The target is a WGR domain-containing protein from Methylothermaceae.

Target sequence: MDTDAWVKLRWEKESRYYEAHLHQDLWGEWIVTRVWGRRGGRLGRVLHVPCPSRADGMKLLRQIDRTRQRHGYRCVRIDGPYSVNSG

Starting nanobody, numbered sequentially along the chain: QVQLQESGGGLVQAGGSLRLSCAASRSLGLDAIYNWYRQPPGMQRELVATITGLGAIKYADSVKGRFTISRDRARNTVYLQMNSLKPEDTGVYYCNARYFDDDIDDLVDYWGQGTQVTVSS

The two are predicted to dock like this:
Amino acid sequence: MDTDAWVKLRWEKESRYYEAHLHQDLWGEWIVTRVWGRRGGRLGRVLHVPCPSRADGMKLLRQIDRTRQRHGYRCVRIDGPYSVNSG
Amino acid sequence: QVQLQESGGGLVQAGGSLRLSCAASRSLGLDAIYNWYRQPPGMQRELVATITGLGAIKYADSVKGRFTISRDRARNTVYLQMNSLKPEDTGVYYCNARYFDDDIDDLVDYWGQGTQVTVSS
Repeated sequence: MDTDAWVKLRWEKESRYYEAHLHQDLWGEWIVTRVWGRRGGRLGRVLHVPCPSRADGMKLLRQIDRTRQRHGYRCVRIDGPYSVNSG
Repeated sequence: QVQLQESGGGLVQAGGSLRLSCAASRSLGLDAIYNWYRQPPGMQRELVATITGLGAIKYADSVKGRFTISRDRARNTVYLQMNSLKPEDTGVYYCNARYFDDDIDDLVDYWGQGTQVTVSS
């Protein structure tokens, strides 16, 4: 079990991008950070969502992945342990 | 559209308790962030407590141990239980919800109208 591994996903659609990071702050608290904007443009917007655990953060990350795909985004990068297929 | 309606404010003596409620008109999902803010007389609005759709909870230092934030998912309602109230807790308390809206691909921020809390000595 990879209980400390961080995960980053990036999706793109035309000129736009969306990223989600499952990671920890300096105190070890789990966060899902969403980043989105235009590719190659000005700095994107950010939303930090505190999570009670890595497992809860992973649940949110999988929901984001499903939603991004439903809205026509394609996953273009996966960093860390993440399966694109349901287990 | 989401509407937030606060209730439960009032006048209470120091040391007393109140429970504030914030009813949302619909569910906002797992990544929603629900906040209680307060605005003391003549001062800037300040964050009091946070609960997320996933259940993460945070408090301002000034209220830790005295206030408890919670959620009833079935009623789409967030609560703030305020115990051991002090005159310094006096102010207008606002409910706030923030989340990523997939229909507009952007952050959305909703505020209630506020409920007055007055703590007398």

All structures and binding changes here are computed by a predictive model, and none is measured.

## Step 1: Y99F + F100H

In the binder's CDR3, Y99 grazes target L47, and F100 rests against target Y18, R34 and W36. Does Y99F + F100H enhance binding over the starting design, our first reference?

Prediction: Yes, it enhances binding, and this variant becomes the reference. F99 still grazes L47, while H100 keeps the packing and adds hydrogen bonds to Y18 and R34. A polar ring plausibly suits these partly polar neighbours, though the two swaps cannot be credited separately.

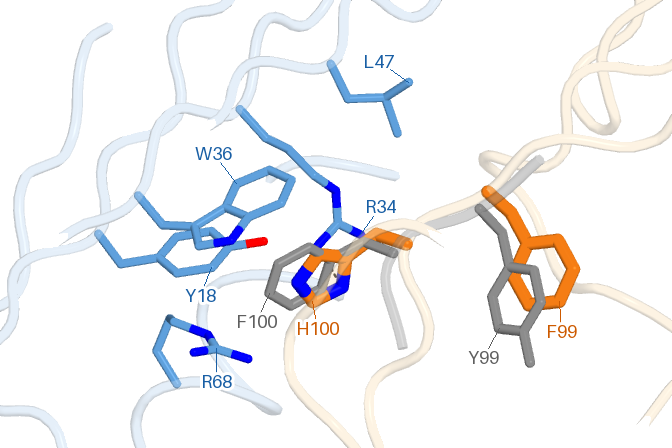
Y99F + F100H near target Y18, R34, W36 and L47, with old side chains gray, new ones orange and target residues blue. Throughout, dashed lines are the polar contacts of just the one model drawn; the text counts only contacts that most of the models share.

## Step 2: T52Y

Binder T52, in CDR2, lies against target P50 and hydrogen-bonds to its backbone. Is T52Y worse at binding than the reference?

Prediction: Yes, far worse. Y52 still touches P50 but loses the hydrogen bond, and neighbouring binder L54 and A56 lose contacts. Tyrosine probably holds its hydroxyl too far out and crowds the loop.

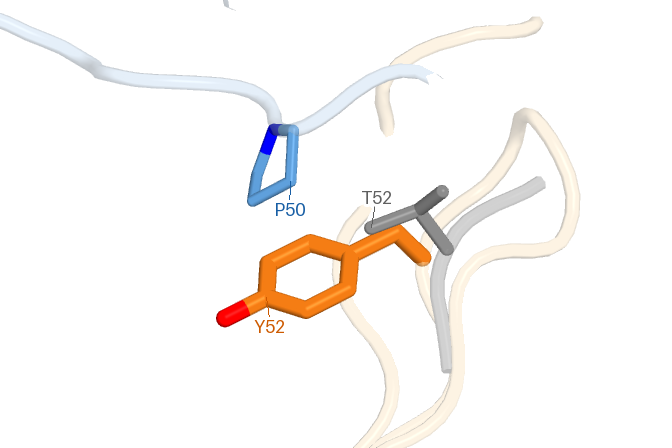
T52Y beside target P50.

## Step 3: F99D

Binder F99 makes only a glancing contact with target L47. Does F99D show enhanced affinity over the reference?

Prediction: No, it is greatly diminished. The model finds no reliable placement for the binder. So light a contact hardly explains this, but the ring may support CDR3's shape in a way that a small, charged aspartate cannot.

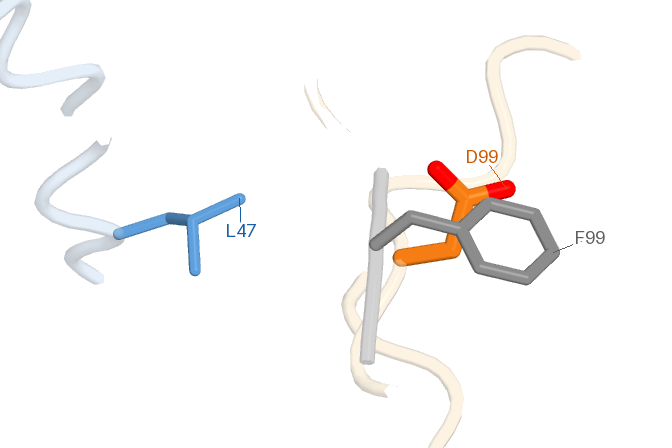
F99D near target L47.

## Step 4: L107F

Binder L107, in CDR3, sits against W36 and L47 on the target's strands. Does L107F leave binding unchanged?

Prediction: No, binding goes down sharply. F107 touches both residues and target R45 too, so lost contacts are not the explanation. A flat, rigid ring may fit here less comfortably than branched leucine.

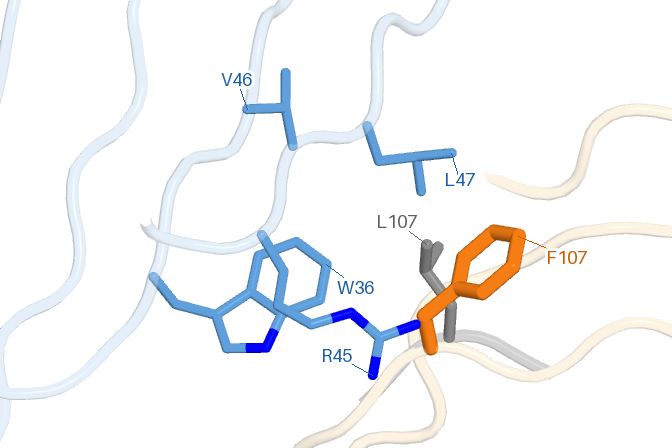
L107F among target W36, R45 and L47.

## Step 5: L30S + G55F

Binder L30, in CDR1, leans on K59 and Q63 of a target helix, while G55, in CDR2, brushes target P52. Does L30S + G55F enhance binding?

Prediction: No, it reduces binding. S30 trades the packing for a hydrogen bond to Q63, and F55 finds no lasting partner. Either the lost nonpolar contact or the loss of glycine's flexibility could be responsible.

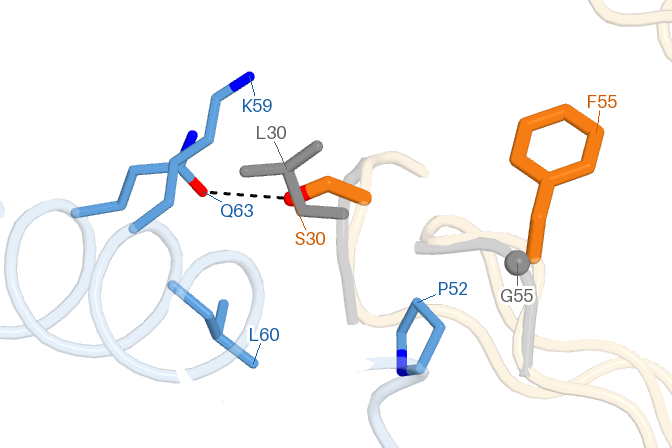
L30S + G55F with target P52, K59, L60 and Q63.

## Step 6: R98L

Binder R98, in CDR3, only just reaches target L47. Is R98L worse at binding than the reference?

Prediction: Yes, worse. L98 settles more closely against L47, but binder D105 loses its hydrogen bond to target H71. Arginine may help organize this acidic loop, a role that extra nonpolar contact would not replace.

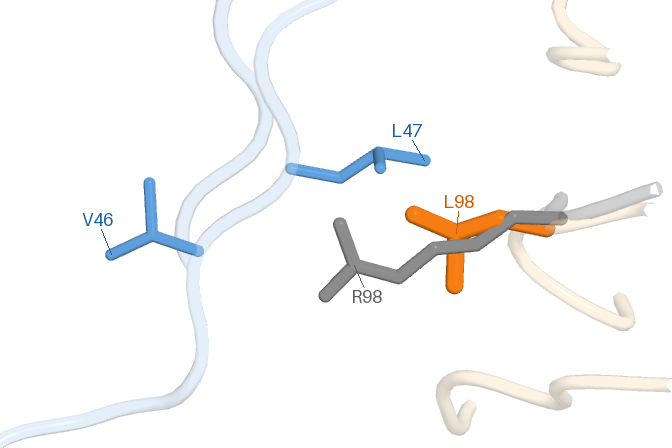
R98L near target V46 and L47.

## Step 7: L30K + T52S

Binder L30 rests on target K59 and Q63, and T52 both touches target P50 and bonds to its backbone. Does L30K + T52S show enhanced affinity over the reference?

Prediction: No, it is diminished. S52 preserves both interactions, whereas K30 exchanges packing for a hydrogen bond to Q63. The echo of step 5 suggests that position 30 prefers a nonpolar residue, although neither step isolates it.

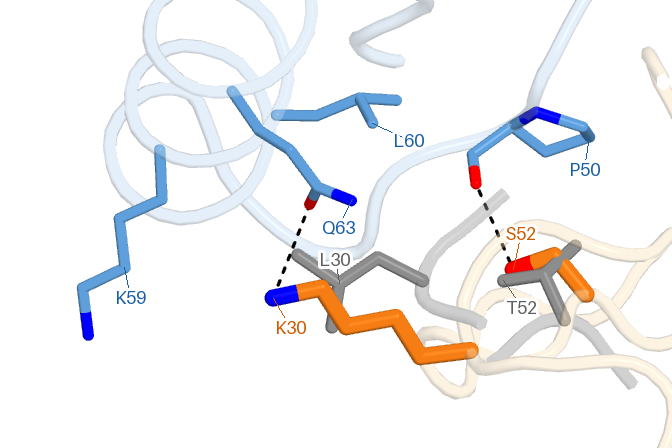
L30K + T52S with target P50, K59, L60 and Q63.

## Step 8: D106N

Binder D106, in CDR3, forms a salt bridge with target R45. Does D106N leave binding unchanged?

Prediction: No, binding drops steeply. N106 still hydrogen-bonds to R45, but the salt bridge is gone. Asparagine is nearly the same shape as aspartate, so the negative charge is probably what matters.

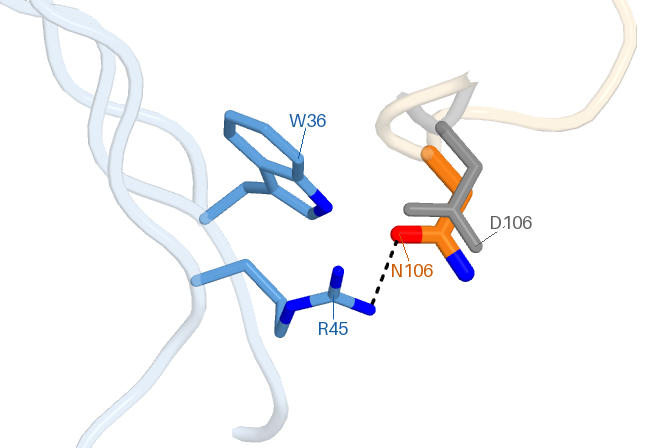
D106N beside target W36 and R45.

## Step 9: D102H

Binder D102, in CDR3, lies against T67 on the target helix. Does D102H enhance binding?

Prediction: No, it greatly reduces binding. H102 keeps T67, touches target H71 and hydrogen-bonds to target R68, while binder D105 loses its bond to H71. With target R34 and R68 nearby, an acid is likely worth more than these added contacts.

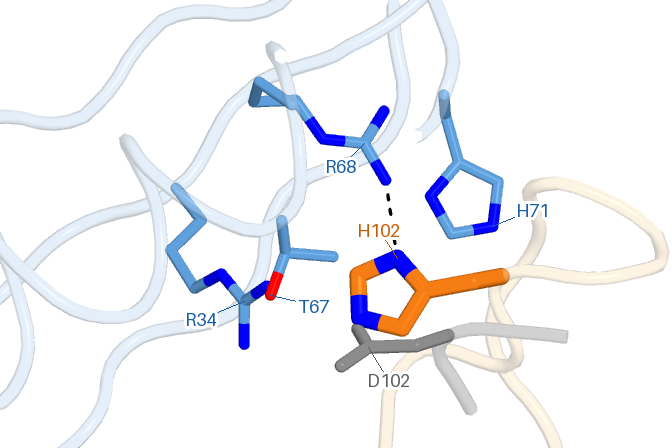
D102H among target R34, T67, R68 and H71.

## Step 10: A56M + D106V

Binder A56, in CDR2, nestles against target P50, C51 and P52, and D106 pairs with target R45. Is A56M + D106V worse at binding than the reference?

Prediction: Yes, much worse. M56 keeps its partners and reaches target E29, but binder T52 loses its bond to P50. V106 gives up the salt bridge and merely skims target W36. Given step 8, the missing charge could suffice, though methionine's bulk may contribute.

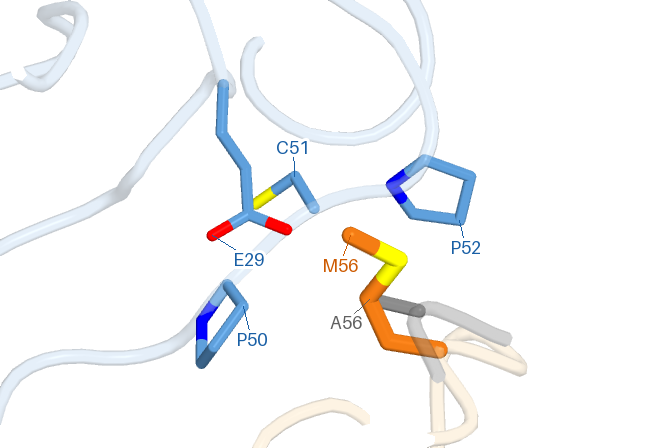
A56M with target E29, P50, C51 and P52.

## Step 11: G53Q

Binder G53, in CDR2, has no persistent contact with the target. Does G53Q show enhanced affinity over the reference?

Prediction: Yes, it is enhanced, and the swap joins the reference. Q53 makes no persistent contact either, so the interface offers no direct explanation. Replacing glycine may steady the loop between binder T52 and L54.

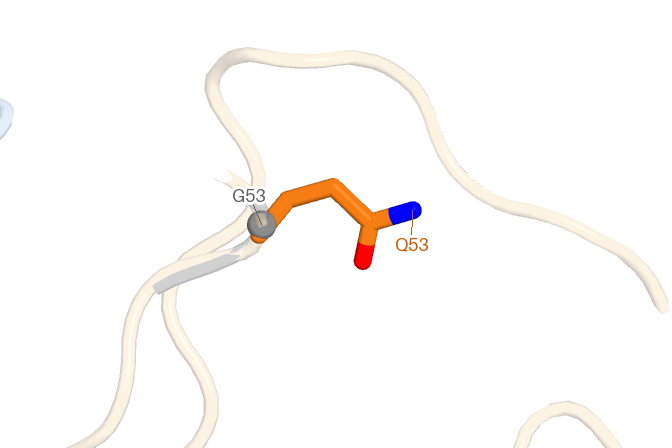
G53Q, with no target residue close enough to draw.

## Step 12: R98G + H100F

In the new reference, binder R98 rests on target L47. Binder H100 lies against target Y18, R34 and W36, hydrogen-bonding to the first two. Does R98G + H100F leave binding unchanged?

Prediction: No, binding falls a long way. G98 loses touch with L47, and F100 retains the packing without the hydrogen bonds. A looser CDR3 and the missing bonds are both plausible causes, and this pair cannot separate them.

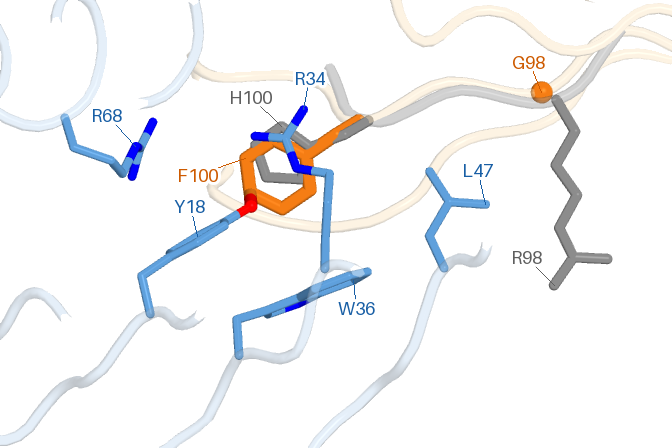
R98G + H100F with target Y18, R34, W36 and L47.

## Step 13: G29S

Binder G29, in CDR1, has no regular partner on the target. Does G29S enhance binding?

Prediction: Yes, it enhances binding, and the reference now includes it. S29 also stays off the target, but CDR3's contacts shift. Binder D105 now rests on target Y18 and makes a backbone hydrogen bond there instead of to W36, while binder H100 and D102 lose their polar links to target R34. Serine may restrain CDR1, though the contacts do not clearly explain the gain.

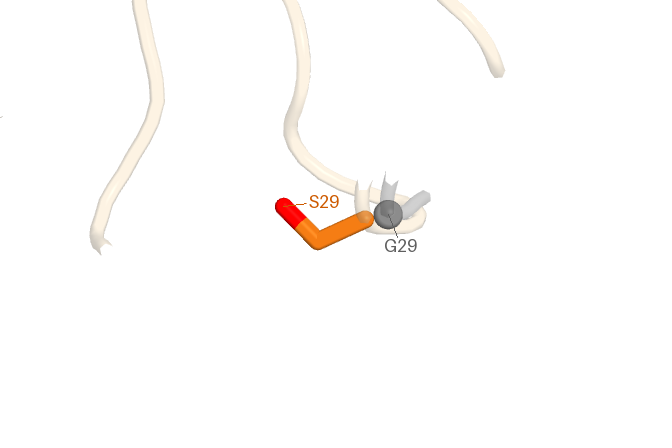
G29S, with no target residue near enough to show.

## Step 14: L107Y

Binder L107 now sits against target W36, R45 and L47. Is L107Y worse at binding than the reference?

Prediction: Yes, worse. Y107 touches the same residues, and its hydroxyl adds no hydrogen bond. The loss is milder than with phenylalanine in step 4, but again suggests that a ring fits less well than leucine.

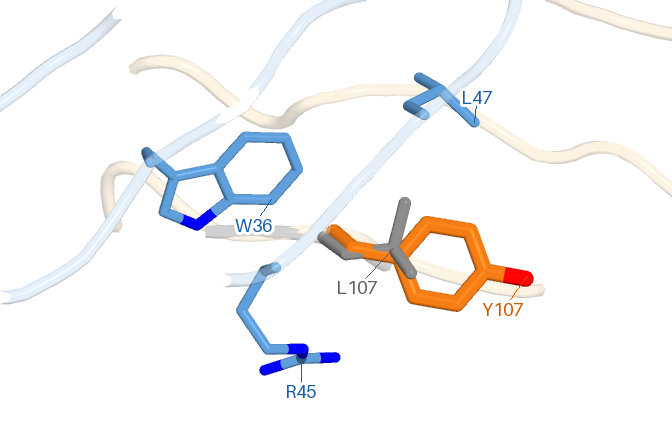
L107Y among target W36, R45 and L47.

## Step 15: I33A

Binder I33, in CDR1, makes a nonpolar contact with target L47. Does I33A show enhanced affinity over the reference?

Prediction: No, it is strongly diminished. A33 no longer holds that contact. Binder T52 also loses its bond to target P50, and binder L54 leaves target C51, so isoleucine probably both fills space and braces CDR2.

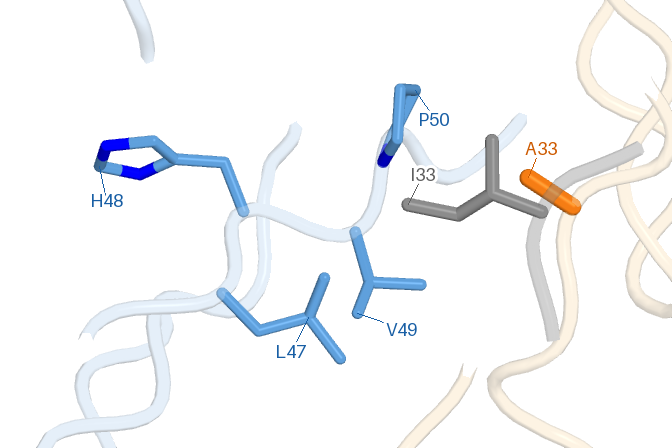
I33A beside target L47, H48, V49 and P50.

## Step 16: F99Y + L107W

Binder F99 brushes target L47, and L107 lies against target W36, R45 and L47. Does F99Y + L107W leave binding unchanged?

Prediction: No, binding goes down heavily. Y99 still brushes L47, but W107 and binder I33 both lose contact with it. This fits the trouble with rings at 107, although restoring tyrosine at 99 may share the blame.

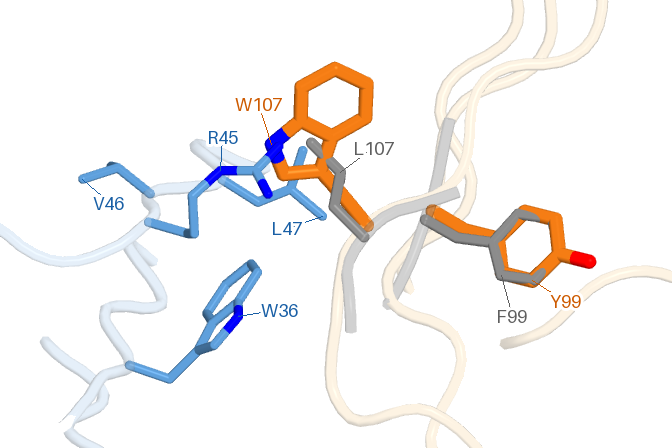
F99Y + L107W with target W36, R45 and L47.

## Step 17: L54D

Binder L54, in CDR2, tucks against target C51, D56 and L60, where a loop meets the helix. Does L54D enhance binding?

Prediction: No, it reduces binding severely, and the model cannot dock the binder with confidence. Aspartate would put a charge on a largely nonpolar patch, where target D56 would probably repel it.

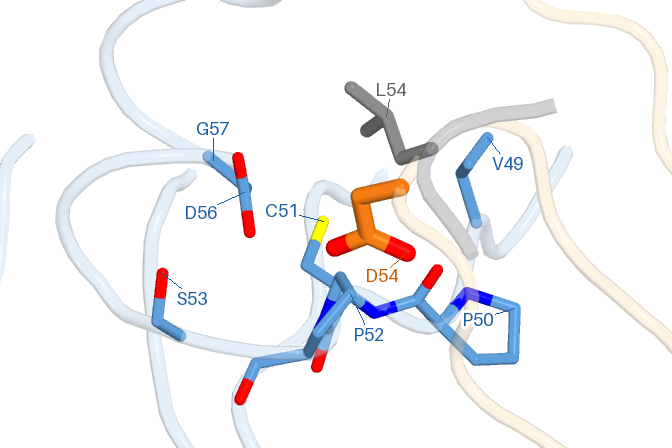
L54D laid onto the earlier design's pose, near target C51, P52 and D56.

## Step 18: G55L

Binder G55 lightly touches target P52. Is G55L worse at binding than the reference?

Prediction: Yes, far worse. L55 gains no firmer hold on P52, and neighbouring binder L54 loses target C51. This turn may need a backbone shape that glycine adopts most easily, which would also fit step 5.

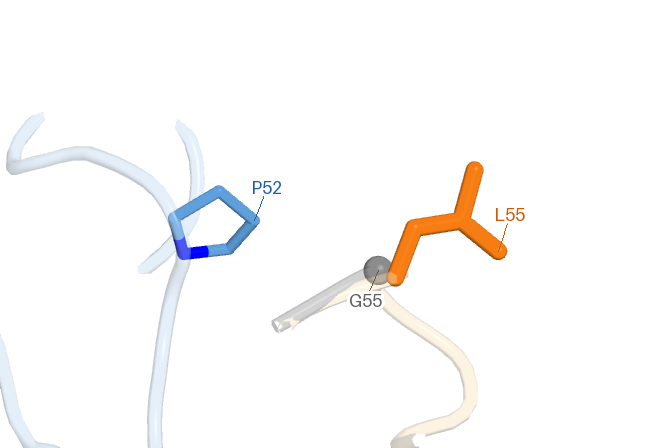
G55L beside target P52.

## What the target wants

The best design is the reference from step 13, carrying G29S + G53Q + Y99F + F100H. It is predicted to bind far better than the start, with a confidently modelled interface.

Final sequence: QVQLQESGGGLVQAGGSLRLSCAASRSLSLDAIYNWYRQPPGMQRELVATITQLGAIKYADSVKGRFTISRDRARNTVYLQMNSLKPEDTGVYYCNARFHDDDIDDLVDYWGQGTQVTVSS

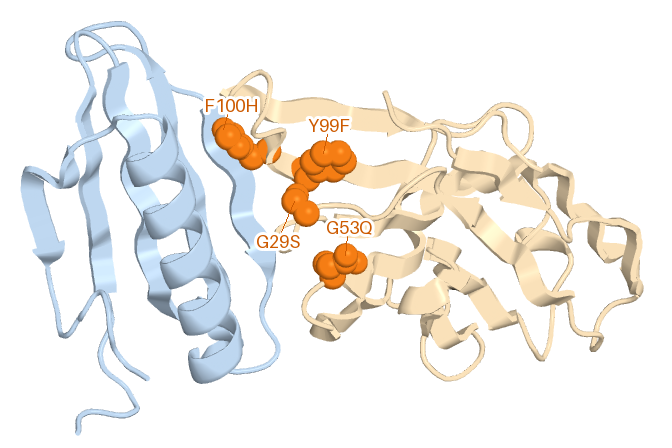
The final complex, with the target pale blue, the binder pale orange and side chains that differ from the start as orange spheres.

The predictions favor aliphatic side chains on the target's nonpolar patches: binder I33 on target L47, L54 on C51 and L60, and L107 on W36 and L47. Binder L30 probably serves the helix similarly. At target P50, they favor a short hydroxyl side chain like binder T52, which can reach the backbone.

Around the target's arginines, the predictions favor acids, most clearly binder D106 opposite R45 and D102 near R34 and R68. Binder D31 and D105 also form salt bridges with R34 and R68, respectively, but are untested. Binder H100 offers target Y18 both packing and a hydrogen bond, though it is only tested alongside another swap.

Among binder residues with little or no target contact, the predictions favor S29 and Q53 over glycine, while keeping G55, R98 and a ring at 99. They argue against aromatics at 52 or 107, aspartate at 54 or 99, shrinking I33, and removing the charge at 102 or 106, even when the replacement makes more contacts.